The target is a domain of a peptidase S24/S26 family protein from the bacterium Rhizocola hellebori, a family that includes signal peptidases, enzymes that cut other proteins. The binder is a nanobody, a single antibody domain that usually grips its target through three variable loops, CDR1 to CDR3, held up by a framework. Residues are numbered sequentially along each chain, not by an antibody scheme.

Target sequence: MVLLLARRVLLVVRVSGPSMLPTFEHGDAVLAVRRGLGKRLRPGDIVVCRLPPAARGPDSLVIKRIREVDSDQVFLVGDGPHSYDSRQFGPIAAGHVVGRVIAHLRL

Starting binder sequence: QVQLQESGGGLVQPGGSLRLSCAASGFTFSSYNMRWYRQAPGEEREFVAFINSKGTYTNYADSVKGRFTISRDNGKNTLYLQMNSLKPEDTAVYFCVAEDEDGELSWGQGTQVTVSS

The site on the target mixes chemistries. Its strands offer E68, D70, Q73 and F75, its helices A54, R87, Q88 and F89, and its loops R56, D72, G90, P91, I92 and A93. Acidic side chains therefore sit close to greasy patches, with a few basic residues at the edges.

In the starting model, the side chains of binder R35 (CDR1) and Y37 (framework) hydrogen-bond to the target's backbone, R35 at F89 and P91 and Y37 at F89. F47 (framework) and F50 (CDR2) pack around P91. Y57 (CDR2) lies on D70, S71 and Q73, while N59 (CDR2) hydrogen-bonds to E68. D62 (framework) forms a salt bridge, a pairing of opposite charges, with R67. L105 (CDR3) packs on A54.

All structures and binding effects described here are computed predictions; none has been measured. Each variant is built on the baseline, the best design so far, and replaces it only if it is predicted to bind better.

## Variant 1: E99I and L105A

Both swaps fall in CDR3. E99 has no steady contact with the target, while L105 packs on target A54.

Note: E99I with L105A is expected to weaken the complex with the target. The baseline stays as it was.

I99 now packs on A54, but A105 hardly reaches it. G103 of the binder gains a backbone-to-backbone hydrogen bond with A54, and N59 loses its packing on P91. Alanine offers less greasy surface than leucine, which may contribute, but the two swaps come together and their shares can't be separated.

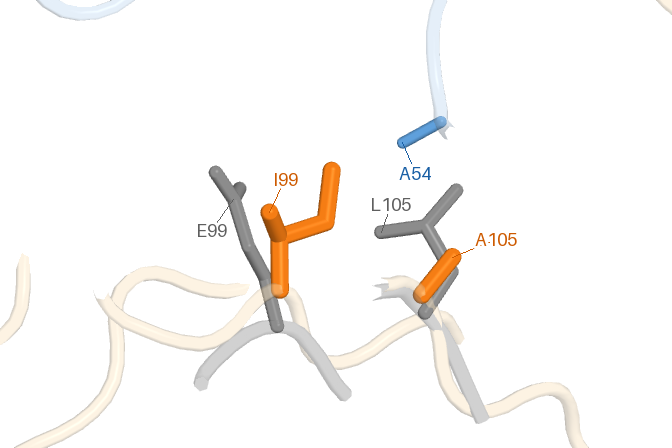
Close-up of L105A and E99I near target residue A54, with the old side chains in gray, the new ones in orange and the target's residues in blue. Only one of the repeated predictions is pictured each time, with dashes for its possible hydrogen bonds; some don't hold up in repeat predictions, and the text doesn't count them.

## Variant 2: Y57W and T58I

These neighbors sit in CDR2. Y57 packs on target D70, S71 and Q73; T58 has no steady contact.

Grafting Y57W and T58I onto the baseline is predicted to improve its grip on the target. The pair is carried forward.

W57 spreads over E68, V69, D70, Q73 and P91, while I58 only grazes E68. Elsewhere, N52 gains a hydrogen bond to D70, D62 packs on R87, and R35 trades its bond to the F89 backbone for one to the Q73 side chain. The larger aromatic surface of tryptophan is a likely contributor, though this variant alone can't divide the credit.

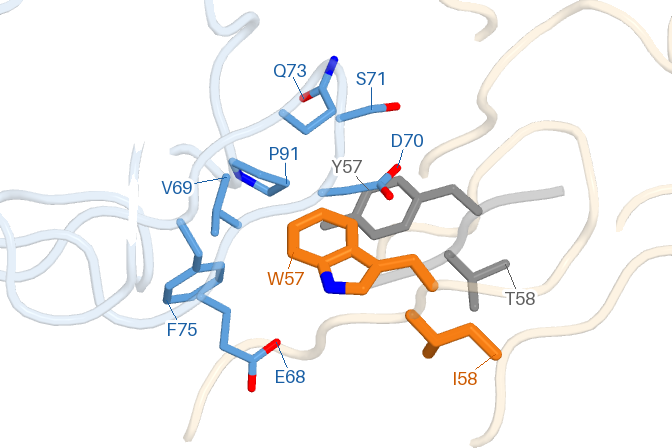
Close-up of Y57W and T58I with target residues E68, V69, D70, S71, Q73, F75 and P91.

## Variant 3: N52D

N52, in CDR2, hydrogen-bonds to target D70 in the baseline. The swap keeps the size almost the same but adds a negative charge.

Consequence of N52D: weakened binding, by prediction. N52 stays.

The hydrogen bond disappears, and D52 now sits near D70 with the same charge. Repulsion between the two acids is the likely reason.

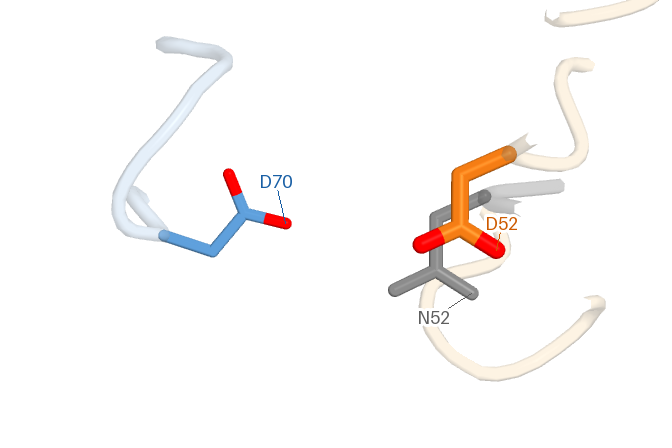
Close-up of N52D beside target residue D70.

## Variant 4: F50M

F50, in CDR2, packs on target Q73 and P91. Methionine is also greasy, but flexible and without a ring.

Binding-wise, the F50M variant is predicted to be impaired. The baseline keeps F50.

M50 touches the same two residues, so the list of contacts doesn't explain the drop. Losing the flat aromatic ring may make the packing poorer, but that is only an inference.

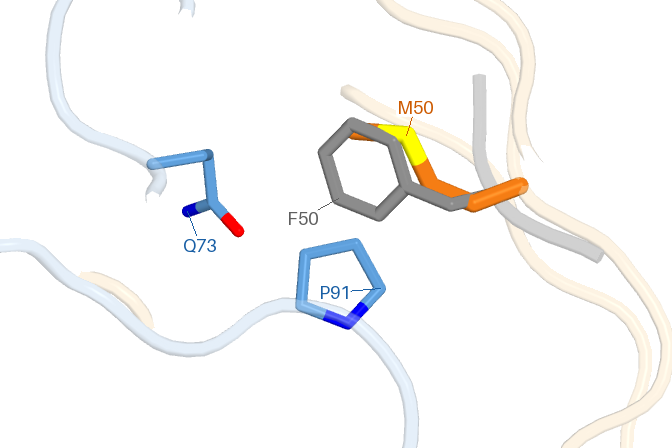
Close-up of F50M with target residues Q73 and P91.

## Variant 5: E101S

E101 is in CDR3 and has no steady contact with the target. The swap replaces an acidic side chain with a small, neutral one.

If E101S goes ahead, the baseline is expected to be outperformed as a binder of the target. S101 joins the baseline.

S101 itself only brushes D72. Around it, W57 gains a hydrogen bond to E68 and packing on F75, and F47 packs on Q88. In exchange, Y37 loses its contacts with F89, and F47 loses its backbone bond with Q88. Removing a negative charge from the neighborhood of acidic D72 plausibly helps.

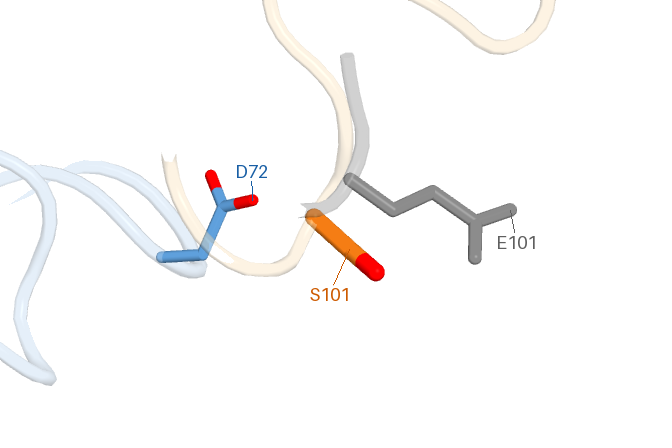
Close-up of E101S near target residue D72.

## Variant 6: R35Y

R35, in CDR1, makes two hydrogen bonds through its side chain: one to the side chain of Q73, the other to the backbone of P91.

Computed for R35Y: much weaker binding to the target. R35 is retained.

Y35 keeps the bond to the P91 backbone but not the one to Q73. New bonds from Y37 to the F89 backbone and from N59 to E68 don't make up the difference. The likely cost is arginine's positive charge and its link to Q73, neither of which tyrosine supplies here.

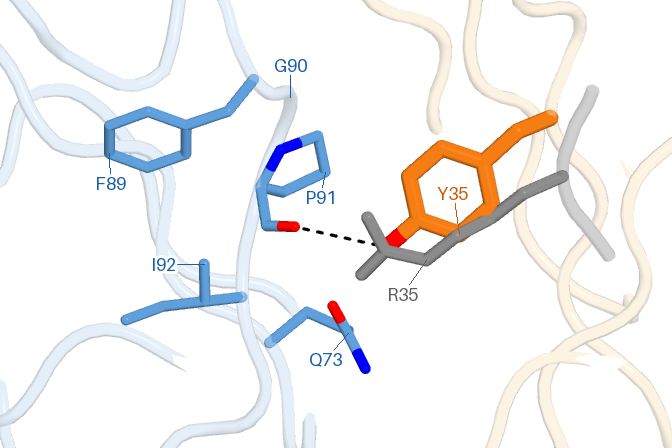
Close-up of R35Y with target residues Q73, F89, G90, P91 and I92.

## Variant 7: N33T and D100R

N33, in CDR1, hydrogen-bonds to target D72. D100, in CDR3, has no steady contact.

Note: N33T with D100R is expected to weaken the complex with the target severely. Neither swap is kept.

T33 hydrogen-bonds to Q73 instead of D72, and R100 finds no steady partner. R35 loses Q73 but regains the F89 backbone, Y37 bonds to the A54 backbone, and D62 loses its backbone bond with R87. The lost link to D72 may matter, but the swaps come as a pair, so neither can be blamed alone.

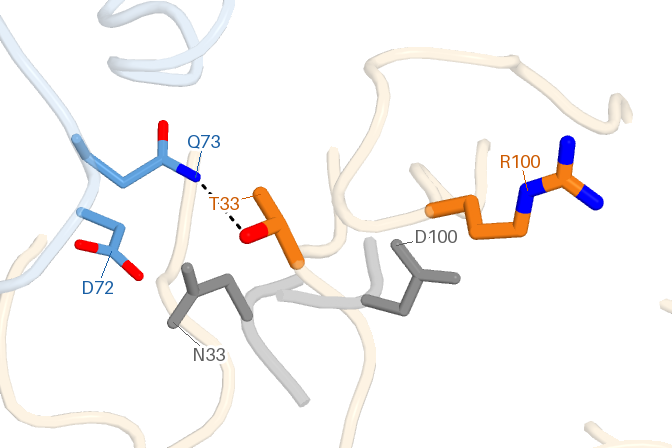
Close-up of N33T and D100R with target residues D72 and Q73.

## Variant 8: L105E

L105, in CDR3, now makes only slight contact with target A54. The swap puts a charged side chain where a greasy one was.

Grafting L105E onto the baseline is predicted to loosen its grip on the target considerably. L105 remains.

E105 touches A54 just as lightly, so the contacts don't account for so large a drop. One possibility is that a charged group is poorly suited to a spot beside a small, greasy alanine.

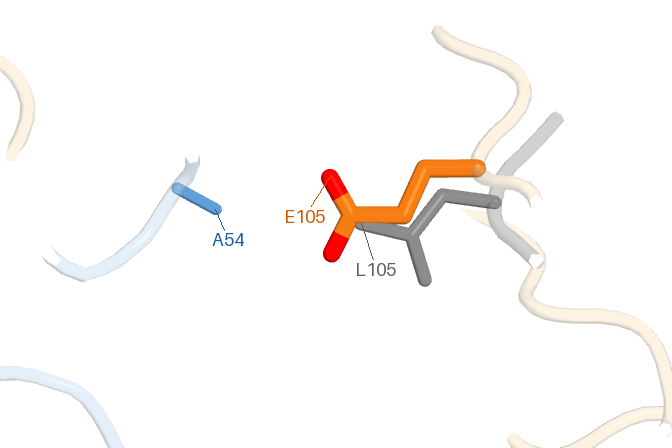
Close-up of L105E near target residue A54.

## Variant 9: W57Y

In the baseline, W57 hydrogen-bonds to target E68 and packs on E68, D70, Q73, F75 and P91. This swap restores the starting tyrosine while leaving I58 in place, so it tests position 57 alone.

Consequence of W57Y: markedly weakened binding, as modelled. Tryptophan stays.

Y57 packs only on D70 and Q73, and the whole binder shifts on the target. R35 loses Q73 and N52 loses D70, while R35 and Y37 both bond to the F89 backbone. Tyrosine's smaller surface probably covers too little of this patch.

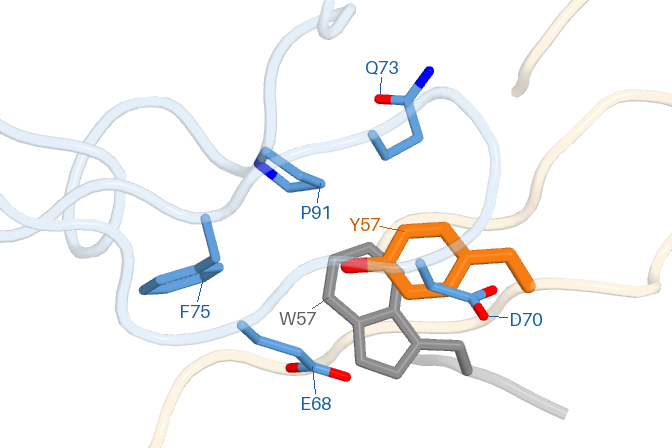
Close-up of W57Y with target residues E68, D70, Q73, F75 and P91.

## Variant 10: S53K

S53, in CDR2, has no steady contact with the target. Lysine is longer and positively charged.

Binding-wise, the S53K variant is predicted to be improved. K53 becomes part of the baseline.

K53 forms a salt bridge with target D72. Separately, K65 of the binder no longer sits close to the like-charged R67. Attraction between lysine and the acidic D72 is the simplest explanation.

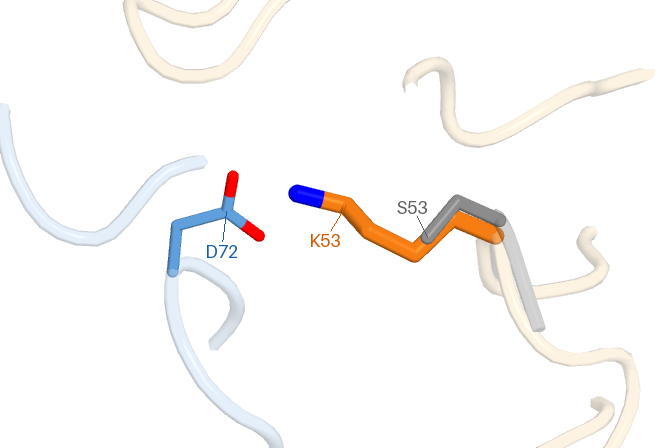
Close-up of S53K with target residue D72.

## Variant 11: N33F and N52D

N33 hydrogen-bonds to target D72, while N52 both hydrogen-bonds to D70 and packs on it. One swap brings in an aromatic ring, the other a negative charge.

If N33F and N52D go ahead, the baseline is predicted to be by far the better binder of the target. Both asparagines stay.

F33 packs on S71 and Q73 but gives up the bond to D72. D52 again faces D70 with a like charge, and Y37 loses its packing on A54. The repulsion at D70 fits the earlier N52D result, but how much F33 adds to the loss isn't isolated.

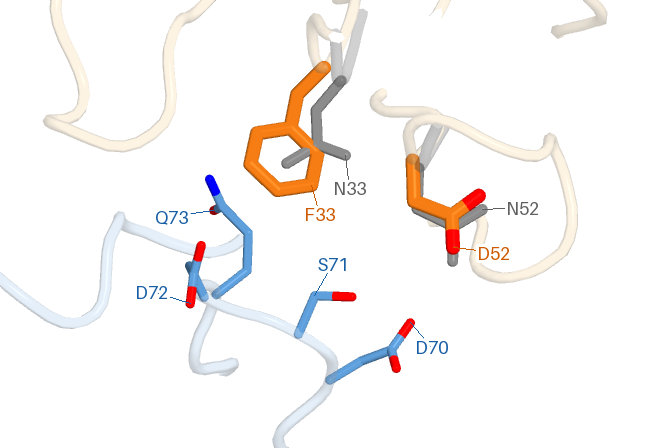
Close-up of N33F and N52D with target residues D70, S71, D72 and Q73.

## Variant 12: N59F and E99D

N59, in CDR2, packs on target F75 and P91. E99, in CDR3, now hydrogen-bonds to Q73.

Computed for N59F with E99D: weaker binding to the target. The baseline is unchanged.

F59 keeps F75 and P91 and adds E68, yet D99 only grazes Q73. R35 swaps its Q73 bond for one to the F89 backbone, and D62 loses its contacts with R87. Aspartate is shorter than glutamate, which may explain the lost bond at position 99; the effect of F59 can't be judged separately.

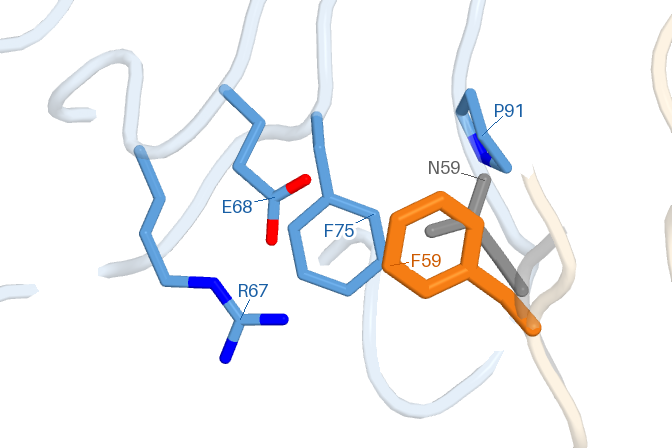
Close-up of N59F with target residues R67, E68, F75 and P91.

## Variant 13: R35N

R35 still bonds to the Q73 side chain and the P91 backbone. Asparagine is polar too, but shorter and uncharged.

Note: R35N is expected to weaken the complex with the target strongly. Arginine is kept.

N35 has no steady contact at all. N33 loses D72, Y37 loses A54 and N59 loses P91, though N59 gains a bond to E68. The likely reason is that asparagine is too short to replace arginine's bonds.

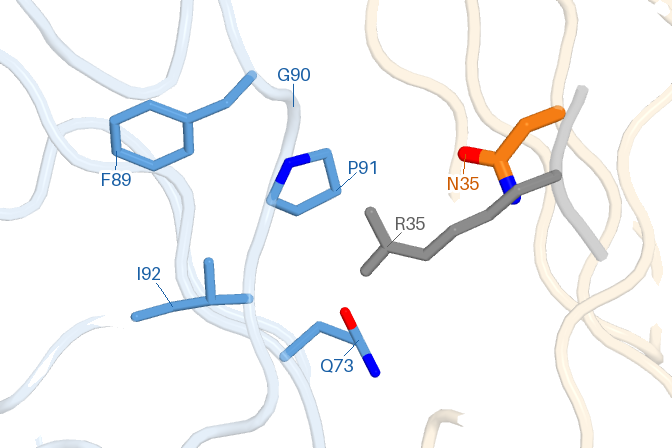
Close-up of R35N with target residues Q73, F89, G90, P91 and I92.

## Variant 14: W57Y, with K53 present

The same swap returns, now on a baseline that carries K53. W57 still bonds to target E68 and packs on E68, D70, Q73, F75 and P91.

Grafting W57Y onto this baseline is predicted to loosen its grip on the target greatly. W57 stays.

Y57 again keeps only D70 and Q73, and the binder shifts. N33 loses D72, R35 loses Q73 and Y37 loses A54, while bonds to the F89 and Q88 backbone appear. The smaller ring again seems insufficient, even with the lysine in place.

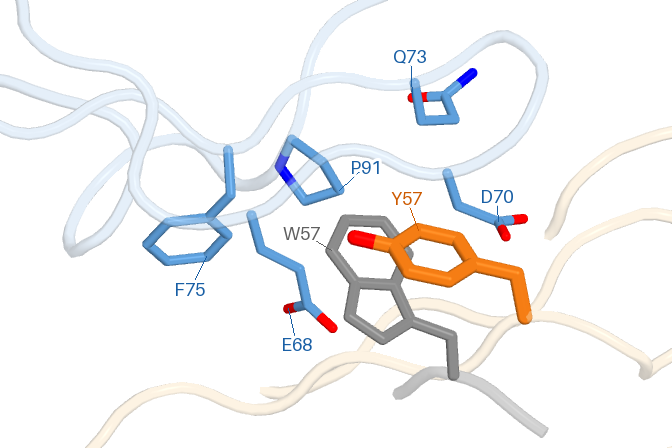
Close-up of W57Y on the K53 baseline, with target residues E68, D70, Q73, F75 and P91.

## Variant 15: S101G

S101, in CDR3, makes only light contact with target D72. Glycine removes the side chain altogether.

Consequence of S101G: predicted binding essentially preserved. With no gain, the baseline keeps serine.

G101 brushes D72 just as lightly. This suggests that serine's hydroxyl contributes little, and that being small and uncharged is enough here.

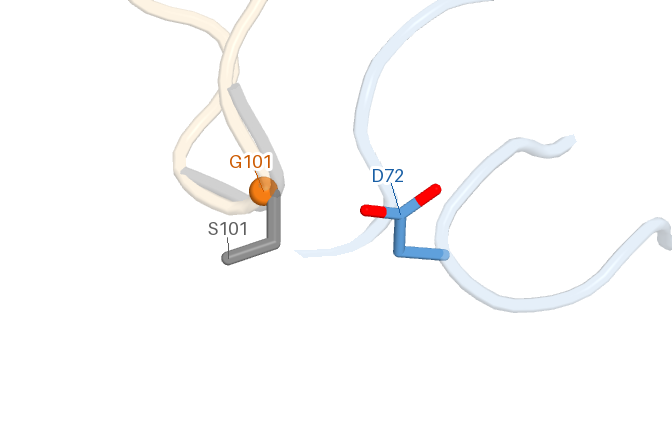
Close-up of S101G near target residue D72.

## Variant 16: F50I and S101N

F50 packs on target Q73 and P91, and S101 lightly touches D72. The first swap exchanges a ring for a branched greasy chain; the second enlarges a small polar residue.

Binding-wise, the F50I and S101N variant is predicted to be severely impaired. Neither swap is adopted.

I50 still packs on Q73 and P91, while N101 has no steady contact. Y37 loses A54, N59 loses P91, and D62 loses its backbone bond with R87. Loss of the aromatic ring at position 50 is a plausible factor, in line with F50M, but N101 may share the blame.

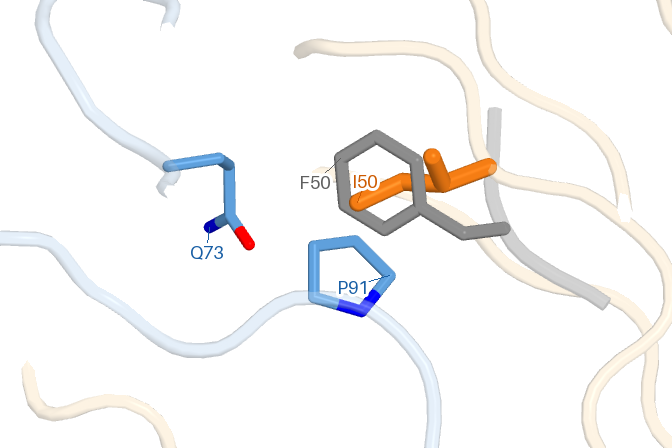
Close-up of F50I with target residues Q73 and P91.

## Variant 17: W57V

W57 has the same broad contacts as before, including its bond to target E68. Valine is greasy but small, with no ring.

If W57V goes ahead, the baseline is predicted to be by far the better binder of the target. Tryptophan stays.

V57 packs on D70 alone, and the binder shifts. N33 loses D72, R35 loses Q73 and Y37 loses A54. Valine is probably too small to cover the surface that tryptophan does.

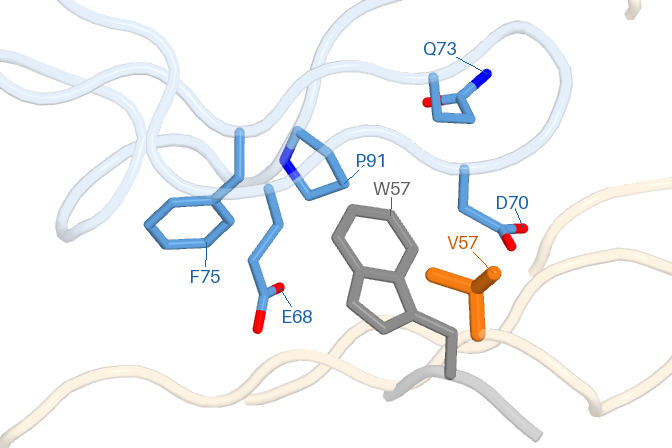
Close-up of W57V with target residues E68, D70, Q73, F75 and P91.

## The final design

The overall best is the S53K variant, which also carries Y57W, T58I and E101S. It is predicted to bind far better than the starting design, and its interface is modelled with confidence.

Final binder sequence: QVQLQESGGGLVQPGGSLRLSCAASGFTFSSYNMRWYRQAPGEEREFVAFINKKGTWINYADSVKGRFTISRDNGKNTLYLQMNSLKPEDTAVYFCVAEDSDGELSWGQGTQVTVSS

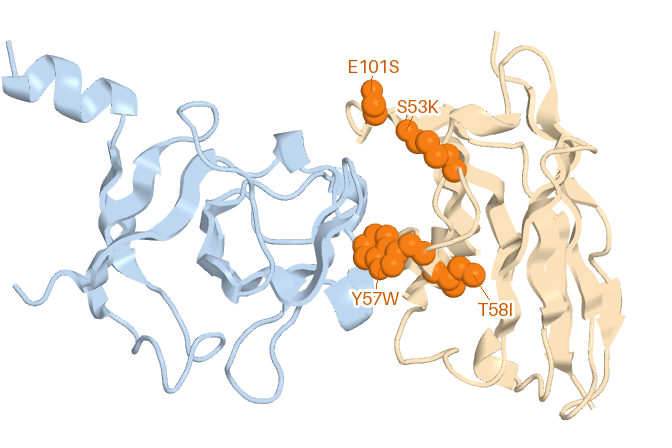
The whole final complex, with the target in pale blue, the binder in pale orange, and the side chains that differ from the start as orange spheres.

## What this target wants from a binder

The predictions favor a broad aromatic residue at position 57, where W57 spans E68, D70, Q73, F75 and P91. Tyrosine and valine both fall well short there. Position 50 favors phenylalanine against Q73 and P91: methionine is weaker on its own, and isoleucine is much weaker in a pair that leaves its own share uncertain.

Position 35 favors arginine, which links the Q73 side chain to the P91 backbone. Neither tyrosine nor asparagine replaces it.

The acidic stretch of the target calls for careful use of charge. Lysine at position 53 pairs with D72, and neutral asparagine at position 52 bonds to D70, where aspartate is predicted to be worse. Position 101 favors a small, uncharged residue, with serine and glycine about equal.

Other lessons are less certain. N33 bonds to D72 and E99 to Q73, and keeping both looks sensible, but their replacements were only tried alongside other swaps. The same holds for N59, and the separate value of I58 is unknown. At position 105, leucine is favored over glutamate, though the contacts don't show why.

Overall, the predictions favor wide aromatic cover over the strands, a positive charge facing D72 and arginine at position 35. They advise against adding acids beside D70 or D72, and against trimming the large side chains at positions 35 and 57.